Editing an antibody against a bacterial acyl carrier protein

The surface this antibody covered on its target, a bacterial acyl carrier protein, was made of helices and their adjoining loops. It mixed hydrophobic side chains with charged ones and ran out into a largely acidic tail. The binder was an Fv, the paired heavy-chain and light-chain variable domains, and residues are numbered sequentially along each chain. The structures and binding effects described here were computed, and none was measured in an experiment.

The target sequence: MKTEIRYGINAIRELLRATGRTPGDIFTEGFDPRDVDFGLSIIWAGLLWQNRDLTVEEVGDFCDEEDGRYVALIGEATEKLISAFRRSFGLKDDEESEGKN

The starting antibody: VH: DVQLQESGPSLVKPSQTLSLTCSVTGDSVTSDYWSWIRKFPGNRLEYMGYVSSRGSTFYNPSLKSRISITRDTSKNQYYLDLNSVTTEDTATYYCANLDDYYWGQGTLVTVSA VL: DIVLTQSPATLSVTPGNSVSLSCRASQSVMNALHWYQQKSHESPRLLIKYVFIQGSGIPSRFSGSGSGTDFTLSINSVETEDFGMYFCQQDLIDPVTFGGGTKLEIK

In silico complex, binder last:
Amino acid sequence: MKTEIRYGINAIRELLRATGRTPGDIFTEGFDPRDVDFGLSIIWAGLLWQNRDLTVEEVGDFCDEEDGRYVALIGEATEKLISAFRRSFGLKDDEESEGKN
Amino acid sequence: DVQLQESGPSLVKPSQTLSLTCSVTGDSVTSDYWSWIRKFPGNRLEYMGYVSSRGSTFYNPSLKSRISITRDTSKNQYYLDLNSVTTEDTATYYCANLDDYYWGQGTLVTVSA
Amino acid sequence: DIVLTQSPATLSVTPGNSVSLSCRASQSVMNALHWYQQKSHESPRLLIKYVFIQGSGIPSRFSGSGSGTDFTLSINSVETEDFGMYFCQQDLIDPVTFGGGTKLEIK
Repeated sequence: MKTEIRYGINAIRELLRATGRTPGDIFTEGFDPRDVDFGLSIIWAGLLWQNRDLTVEEVGDFCDEEDGRYVALIGEATEKLISAFRRSFGLKDDEESEGKN
Repeated sequence: DVQLQESGPSLVKPSQTLSLTCSVTGDSVTSDYWSWIRKFPGNRLEYMGYVSSRGSTFYNPSLKSRISITRDTSKNQYYLDLNSVTTEDTATYYCANLDDYYWGQGTLVTVSA
Repeated sequence: DIVLTQSPATLSVTPGNSVSLSCRASQSVMNALHWYQQKSHESPRLLIKYVFIQGSGIPSRFSGSGSGTDFTLSINSVETEDFGMYFCQQDLIDPVTFGGGTKLEIK
């Protein structure tokens, strides 16, 4: 399984559909990675860009193949999801399109 | 393996410009965001601003008219200039990369007549 | 600016006991909340990033929790090297802001 995590608008849309949470809910509440149901959904949505047929169960099984994989993936997913929300909502004064090469 | 090292004067007179250098090793100043932060007596931390990988800047509005952050990519250094200092600018100044959480050792700058 | 309010300002503790440090944001910062330790004459050291992710080389006795506006750093079985200042920091909304700090000191 390819493990590069990316959150485009379609990934965010699929995450919200799968979890029933709105962007506003996630923004005001945040999330706890110890909530494995939501955590796996976050990871899953971030992996969809390379495999649109991927299921949350398959992500769970993949995390089980190696100790510490869930922690590594949820860590990366958390950082990237927050970055995607910043871009989508303009929350940070962002020269990112200028400042990241 | 990334290291940041501040250098510059430890004493600056009021109304002068405080100028500091951050020397970066183990990474390029063209890759990521490079910040200045200061800690006042009494342990209050203040974020001052950054220079980005493309050379664009952000300055804390509290400092906007007095601050300039620049870089020299050939030396792999970036710089702080703080104009018109007063004794209230006495602080320990840090260079930092807050995306990868690297900090310099800090340098105390005292503003005194 | 987002104000981060840390409490208590000072915590006196006997080594071996556990403590919790609070950070409250004036508005939601989602999970963009990080914790630093700073000992005397040292630079800040990252402990926990994004509320719950352990920094590199940080002992497991440090853990984070919370979300949105209310955050906690927990230290289980405090050791003598843990005494110093602890700061929270947010980077969701510019400018980056820091909490006022909690001093952890020996009882």

Each trial was made on the baseline, the best design up to that point, and compared with it.

The first trial changed light-chain phenylalanine 52 to glycine, which was predicted to diminish binding sharply. In CDR-L2, the ring had rested against the target's Phe31, Pro33 and Thr78. Glycine has no side chain to cover that largely nonpolar patch, and no reliable pose emerged.

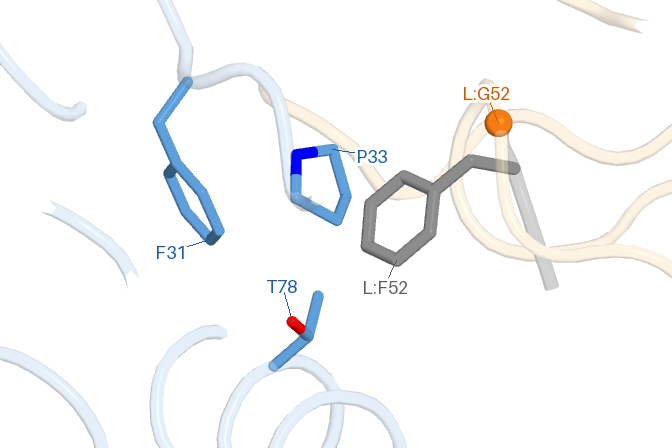
Light-chain phenylalanine 52 to glycine near target Phe31, Pro33 and Thr78, with the old side chain gray, the new one orange and target residues blue. Throughout, dashed lines are the polar contacts of just the one model drawn; the text goes by what most predictions agree on, which may be fewer bonds.

Next came two light-chain edits, isoleucine 53 to valine and isoleucine 93 to valine. Together they were predicted to boost binding, and both entered the baseline. Val53 still lay against target Gly75, while Val93 gave up a faint touch on target Leu91. Elsewhere, light-chain Ser28 gained a backbone hydrogen bond and packing with target Thr28, and light-chain Lys49 lost its salt bridge to target Glu79. Neither edit could be credited alone.

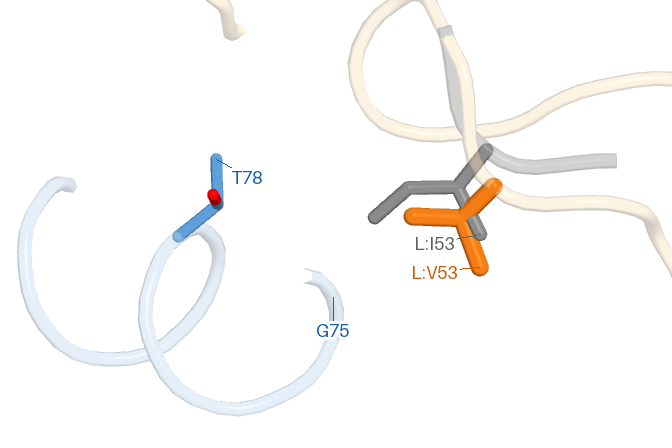
Light-chain isoleucine 53 to valine, with target Gly75 and Thr78.

Changing light-chain serine 28 to asparagine was predicted to diminish binding. This CDR-L1 serine had hydrogen-bonded to the backbone of target Phe27 and Thr28, whereas asparagine only grazed them. A short hydroxyl probably fitted that spacing better than a longer amide.

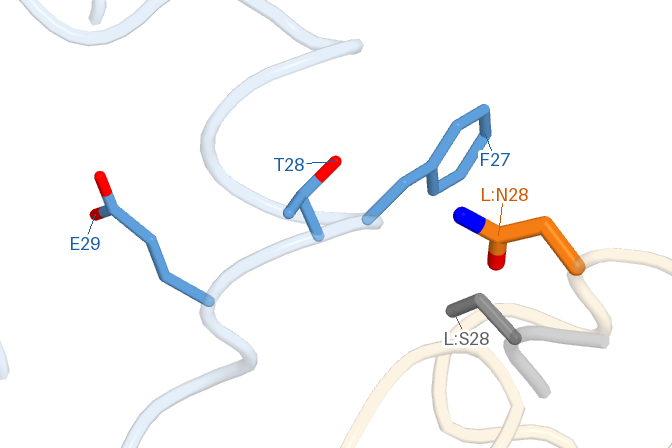
Light-chain serine 28 to asparagine, beside target Phe27, Thr28 and Glu29.

Light-chain leucine 92 to glycine, in CDR-L3, was predicted to diminish binding greatly. Leucine had packed against target Phe27 and Leu91, and without it the complex had no dependable pose. The edit presumably left those hydrophobic groups uncovered, and may also have loosened the loop.

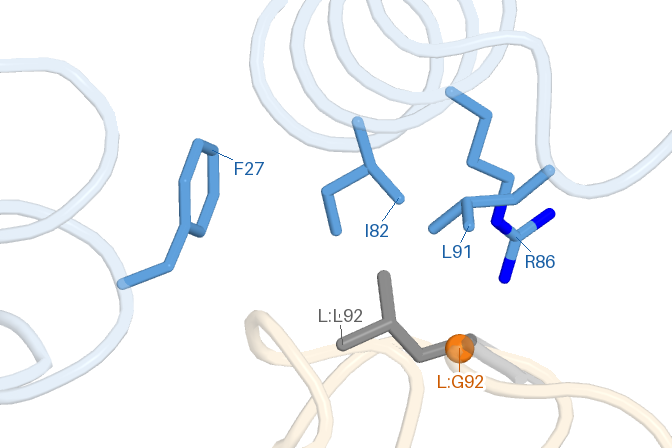
Light-chain leucine 92 to glycine, among target Phe27, Ile82, Arg86 and Leu91.

With light-chain phenylalanine 52 to asparagine, binding was predicted to diminish steeply. The baseline ring touched target Phe31, Pro33, Ile74 and Thr78, but the variant could not be placed with confidence. A small polar amide, like glycine, seemed unable to stand in for a broad nonpolar face.

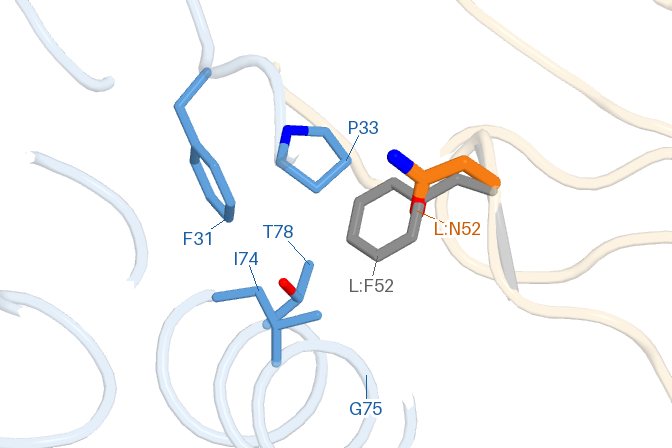
Light-chain phenylalanine 52 to asparagine, overlaid on the earlier pose, with target Phe31, Pro33, Ile74 and Thr78.

The following trial combined heavy-chain tyrosine 33 to serine with light-chain phenylalanine 52 to asparagine, and was predicted to diminish binding severely. Tyr33, in CDR-H1, had hydrogen-bonded to target Asp94. Again the pose was unresolved, but the light-chain edit had already done that alone, so the tyrosine's contribution remained unknown.

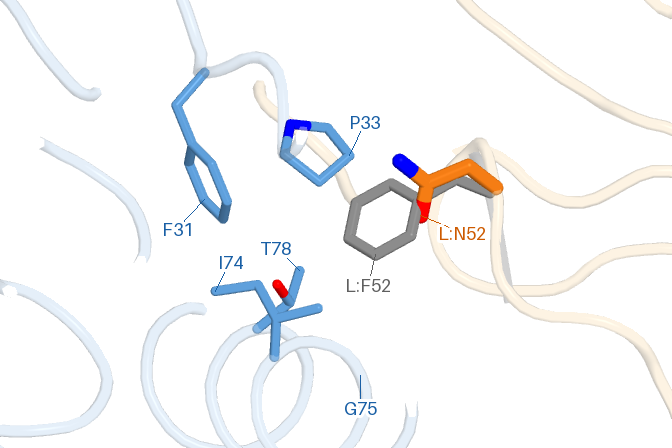
Light-chain phenylalanine 52 to asparagine from the paired trial, overlaid on the earlier pose, near target Phe31, Pro33 and Thr78.

Light-chain tyrosine 50 to lysine was predicted to diminish binding by a wide margin. This CDR-L2 ring had lain across target Thr78, Glu79 and Ile82, along one helix. Lysine might have paired with the glutamate, yet no trustworthy pose formed, suggesting that flat packing mattered more than complementary charge.

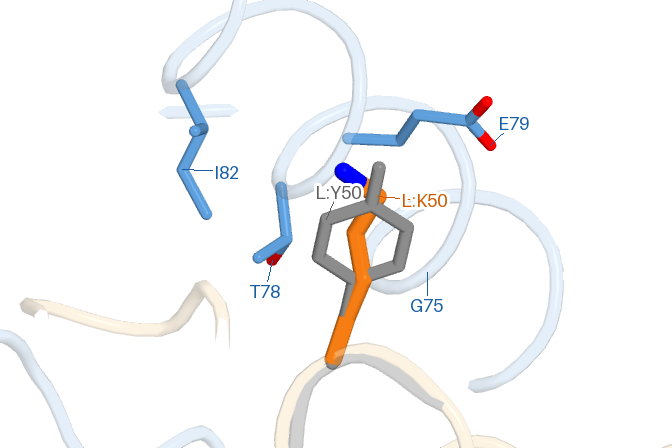
Light-chain tyrosine 50 to lysine, superimposed on the earlier pose, with target Thr78, Glu79 and Ile82.

For light-chain methionine 30 to isoleucine, predicted binding was essentially unchanged, and methionine stayed. Both CDR-L1 side chains packed against target Phe27 and Phe85. Isoleucine also reached target Ile82, and light-chain Val93 met target Leu91, but light-chain Leu92 lost target Phe27. The hydrophobic gains and losses may have cancelled.

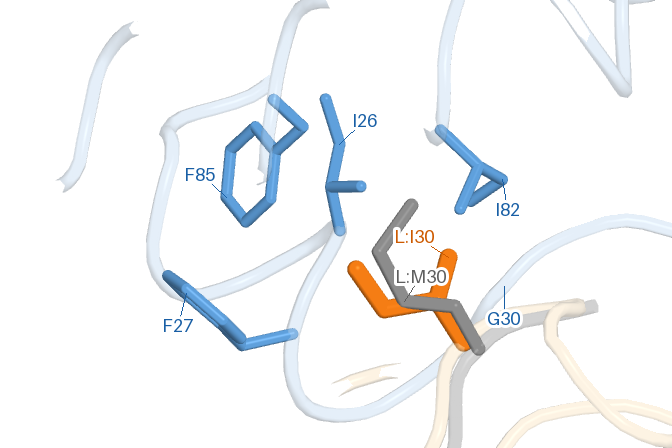
Light-chain methionine 30 to isoleucine, facing target Phe27, Ile82 and Phe85.

Heavy-chain aspartate 99 to glutamine, made together with light-chain tyrosine 50 to tryptophan, was predicted to diminish binding. The CDR-H3 aspartate had no stable partner, and glutamine only brushed target Glu79. Tryptophan kept the tyrosine's contacts, but light-chain Phe52 and Val53 lost target Thr78 and Gly75, respectively. The larger ring may have displaced its neighbors, though either edit could have been responsible.

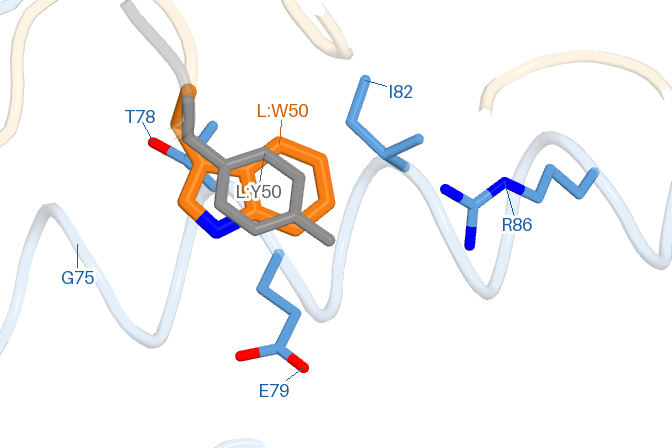
Light-chain tyrosine 50 to tryptophan, against target Thr78, Glu79 and Ile82.

Heavy-chain arginine 54 to glutamine left predicted binding about level and was not kept. In this baseline the CDR-H2 arginine had no lasting contact, so there was apparently little to lose. Glutamine skimmed target Glu98, and heavy-chain Tyr33 picked up target Lys100.

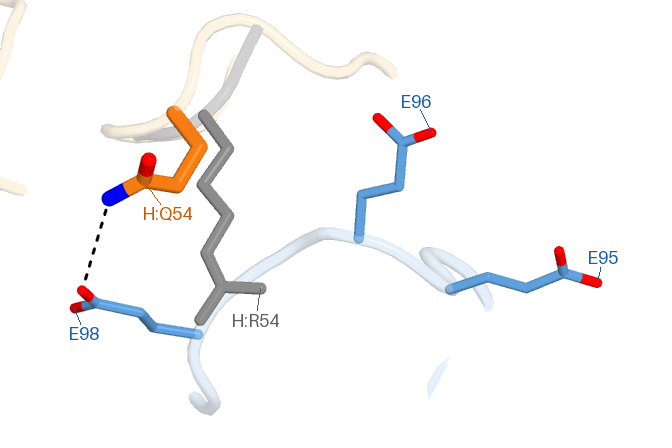
Heavy-chain arginine 54 to glutamine, near target Glu95, Glu96 and Glu98.

Binding was predicted to diminish when the edit was light-chain tyrosine 50 to glutamine. Glutamine held on to target Thr78 but let go of Glu79 and Ile82. Nearby contacts rearranged, and light-chain Phe52 came off target Thr78. As with lysine, a narrow, flexible side chain seemed to cover the helix less well than tyrosine.

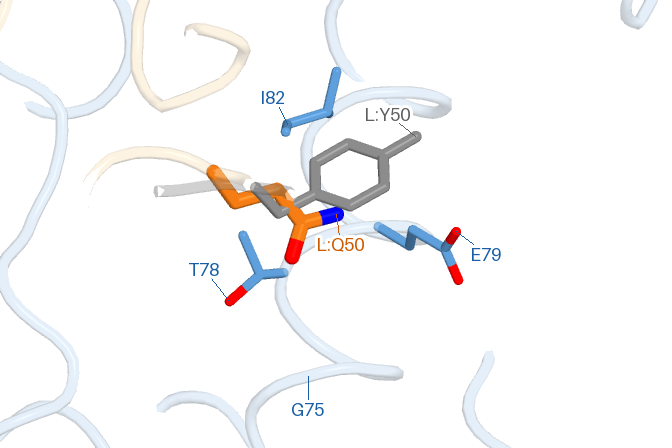
Light-chain tyrosine 50 to glutamine, alongside target Thr78, Glu79 and Ile82.

Two light-chain edits, serine 28 to alanine and leucine 92 to glutamate, were jointly predicted to diminish binding drastically. No convincing pose remained. Alanine lacked the hydroxyl for bonding to the target backbone, and glutamate brought a charge to where leucine had met target Phe27 and Leu91. Either could have hurt, and this trial did not separate them.

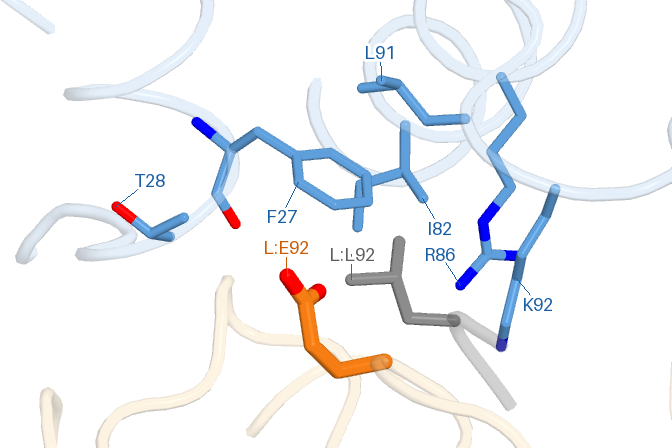
Light-chain leucine 92 to glutamate, with target Phe27, Ile82, Arg86 and Leu91.

Heavy-chain serine 53 to lysine made no appreciable difference to predicted binding, so the baseline stood. The CDR-H2 serine had no regular contact, and lysine merely grazed target Glu98, Gly99 and Lys100. A positive charge near the acidic tail seemed to offer little without a settled partner.

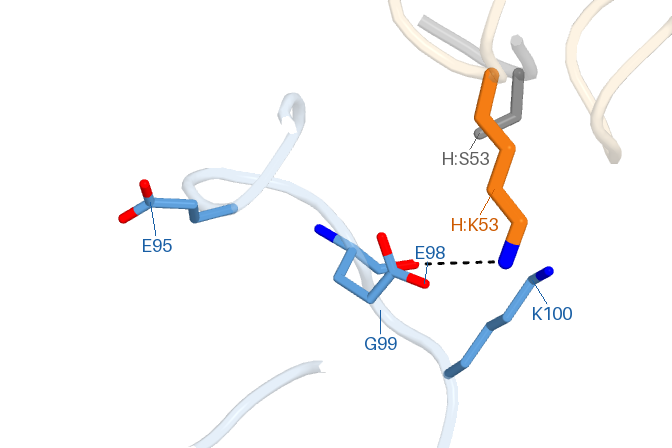
Heavy-chain serine 53 to lysine, near target Glu98, Gly99 and Lys100.

Light-chain serine 28 to methionine was predicted to diminish binding. Methionine still packed against target Thr28 but could not replace the hydrogen bonds to the backbone. Light-chain Ser67 also lost its packing on target Gly30, and light-chain Leu92 lost target Phe27. Like asparagine, it pointed to a site suited to a small hydrogen-bond donor.

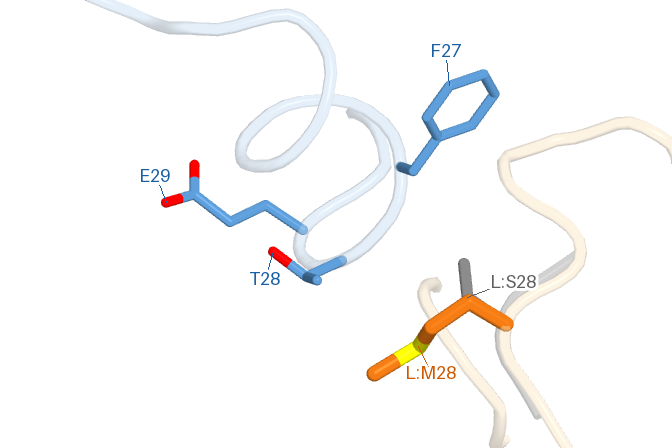
Light-chain serine 28 to methionine, beside target Phe27, Thr28 and Glu29.

Changing light-chain aspartate 94 to phenylalanine, in CDR-L3, was predicted to diminish binding. The aspartate had only lightly touched target Lys92, while the ring packed against it, and heavy-chain Asp99 gained a salt bridge to the same lysine. Light-chain Ser67 lost its hydrogen bond to the backbone of target Glu29, but the contacts did not clearly explain the outcome.

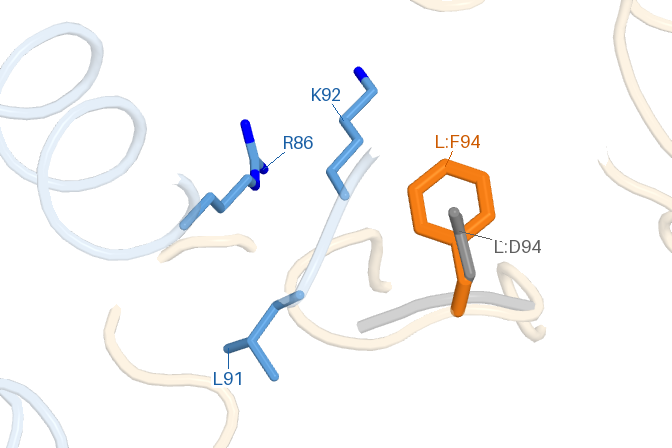
Light-chain aspartate 94 to phenylalanine, with target Arg86, Leu91 and Lys92.

Light-chain leucine 92 to methionine was predicted to boost binding and joined the baseline. Methionine kept target Phe27 and Leu91 and extended to Ile82, Phe85 and Arg86. Light-chain Met30 and Val93 gained packing too, although light-chain Val53 left target Gly75. The longer, unbranched side chain probably filled this hydrophobic site more completely.

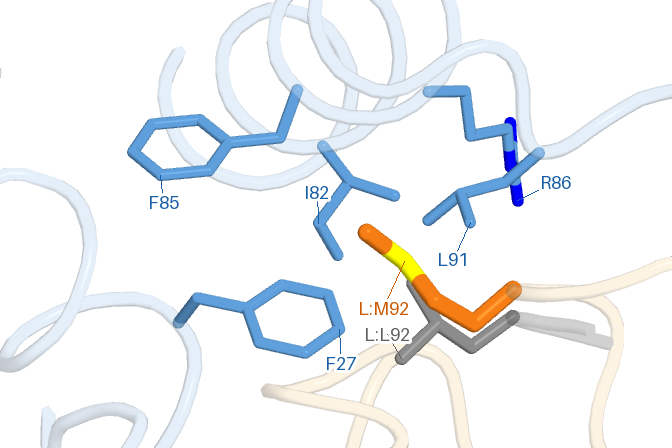
Light-chain leucine 92 to methionine, among target Phe27, Ile82, Phe85, Arg86 and Leu91.

Heavy-chain serine 52 to asparagine, in CDR-H2, was predicted to boost binding, and it was carried forward. Serine had made no consistent contact, whereas asparagine hydrogen-bonded to target Asp93 and Glu95. Heavy-chain Tyr33 gained hydrogen bonds to target Asp93 and the backbone of Glu95. The amide's extra reach may have helped hold this acidic loop in place.

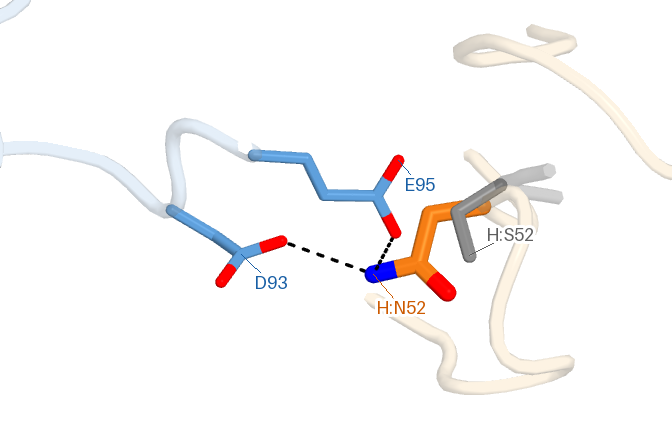
Heavy-chain serine 52 to asparagine, with target Asp93 and Glu95.

Light-chain aspartate 91 to serine was predicted to diminish binding. This CDR-L3 aspartate had formed a salt bridge and a backbone hydrogen bond with target Arg86, which serine scarcely touched. The pose shifted: light-chain Asp94 took over the salt bridge, and heavy-chain Tyr33 lost target Asp93. The original charge pair probably helped set the antibody's orientation.

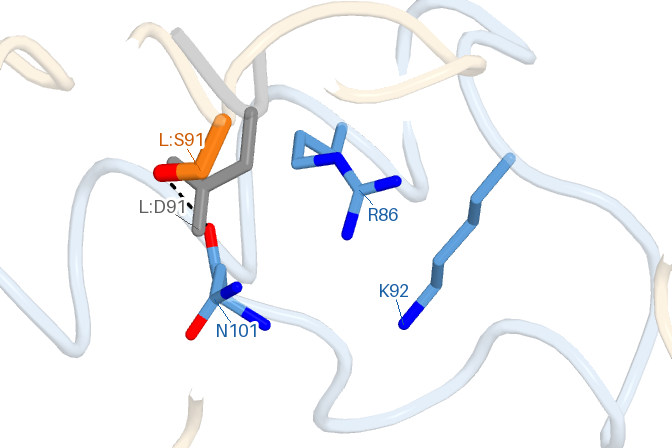
Light-chain aspartate 91 to serine, with target Arg86, Lys92 and Asn101.

The best design overall carried light-chain Val53, Met92 and Val93 with heavy-chain Asn52. It had a confidently modelled interface and was predicted to bind far better than the starting antibody.

Its sequence: VH: DVQLQESGPSLVKPSQTLSLTCSVTGDSVTSDYWSWIRKFPGNRLEYMGYVNSRGSTFYNPSLKSRISITRDTSKNQYYLDLNSVTTEDTATYYCANLDDYYWGQGTLVTVSA VL: DIVLTQSPATLSVTPGNSVSLSCRASQSVMNALHWYQQKSHESPRLLIKYVFVQGSGIPSRFSGSGSGTDFTLSINSVETEDFGMYFCQQDMVDPVTFGGGTKLEIK

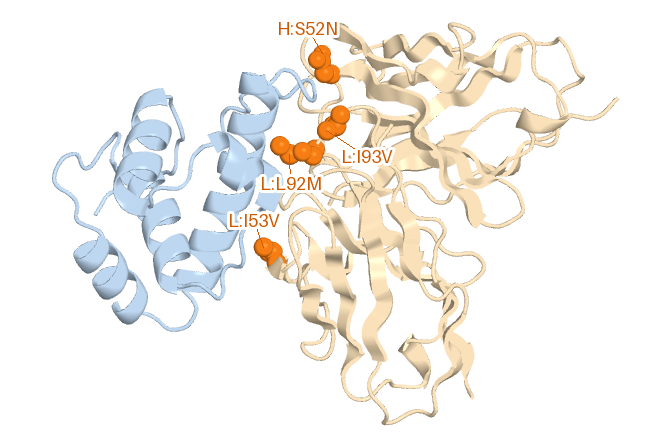
The whole final complex, with the target pale blue, the binder pale orange and side chains differing from the start as orange spheres.

What the predictions favored against this target was, above all, close hydrophobic packing by the light chain. That meant phenylalanine at 52 over target Pro33 and Thr78, tyrosine at 50 along the helix from Thr78 to Ile82, and methionine at 92 against target Phe27, Ile82, Phe85 and Leu91. Light-chain position 30 accepted either methionine or isoleucine.

Around that core, they favored well-placed polar groups: light-chain Ser28 against the target backbone, light-chain Asp91 paired with target Arg86, and heavy-chain Asn52 bonding to target Asp93 and Glu95 alongside heavy-chain Tyr33. The changes to avoid, by these predictions, were small or polar replacements for the light-chain rings, glycine at light-chain 92, longer side chains at light-chain 28, and giving up the aspartate at light-chain 91 or 94.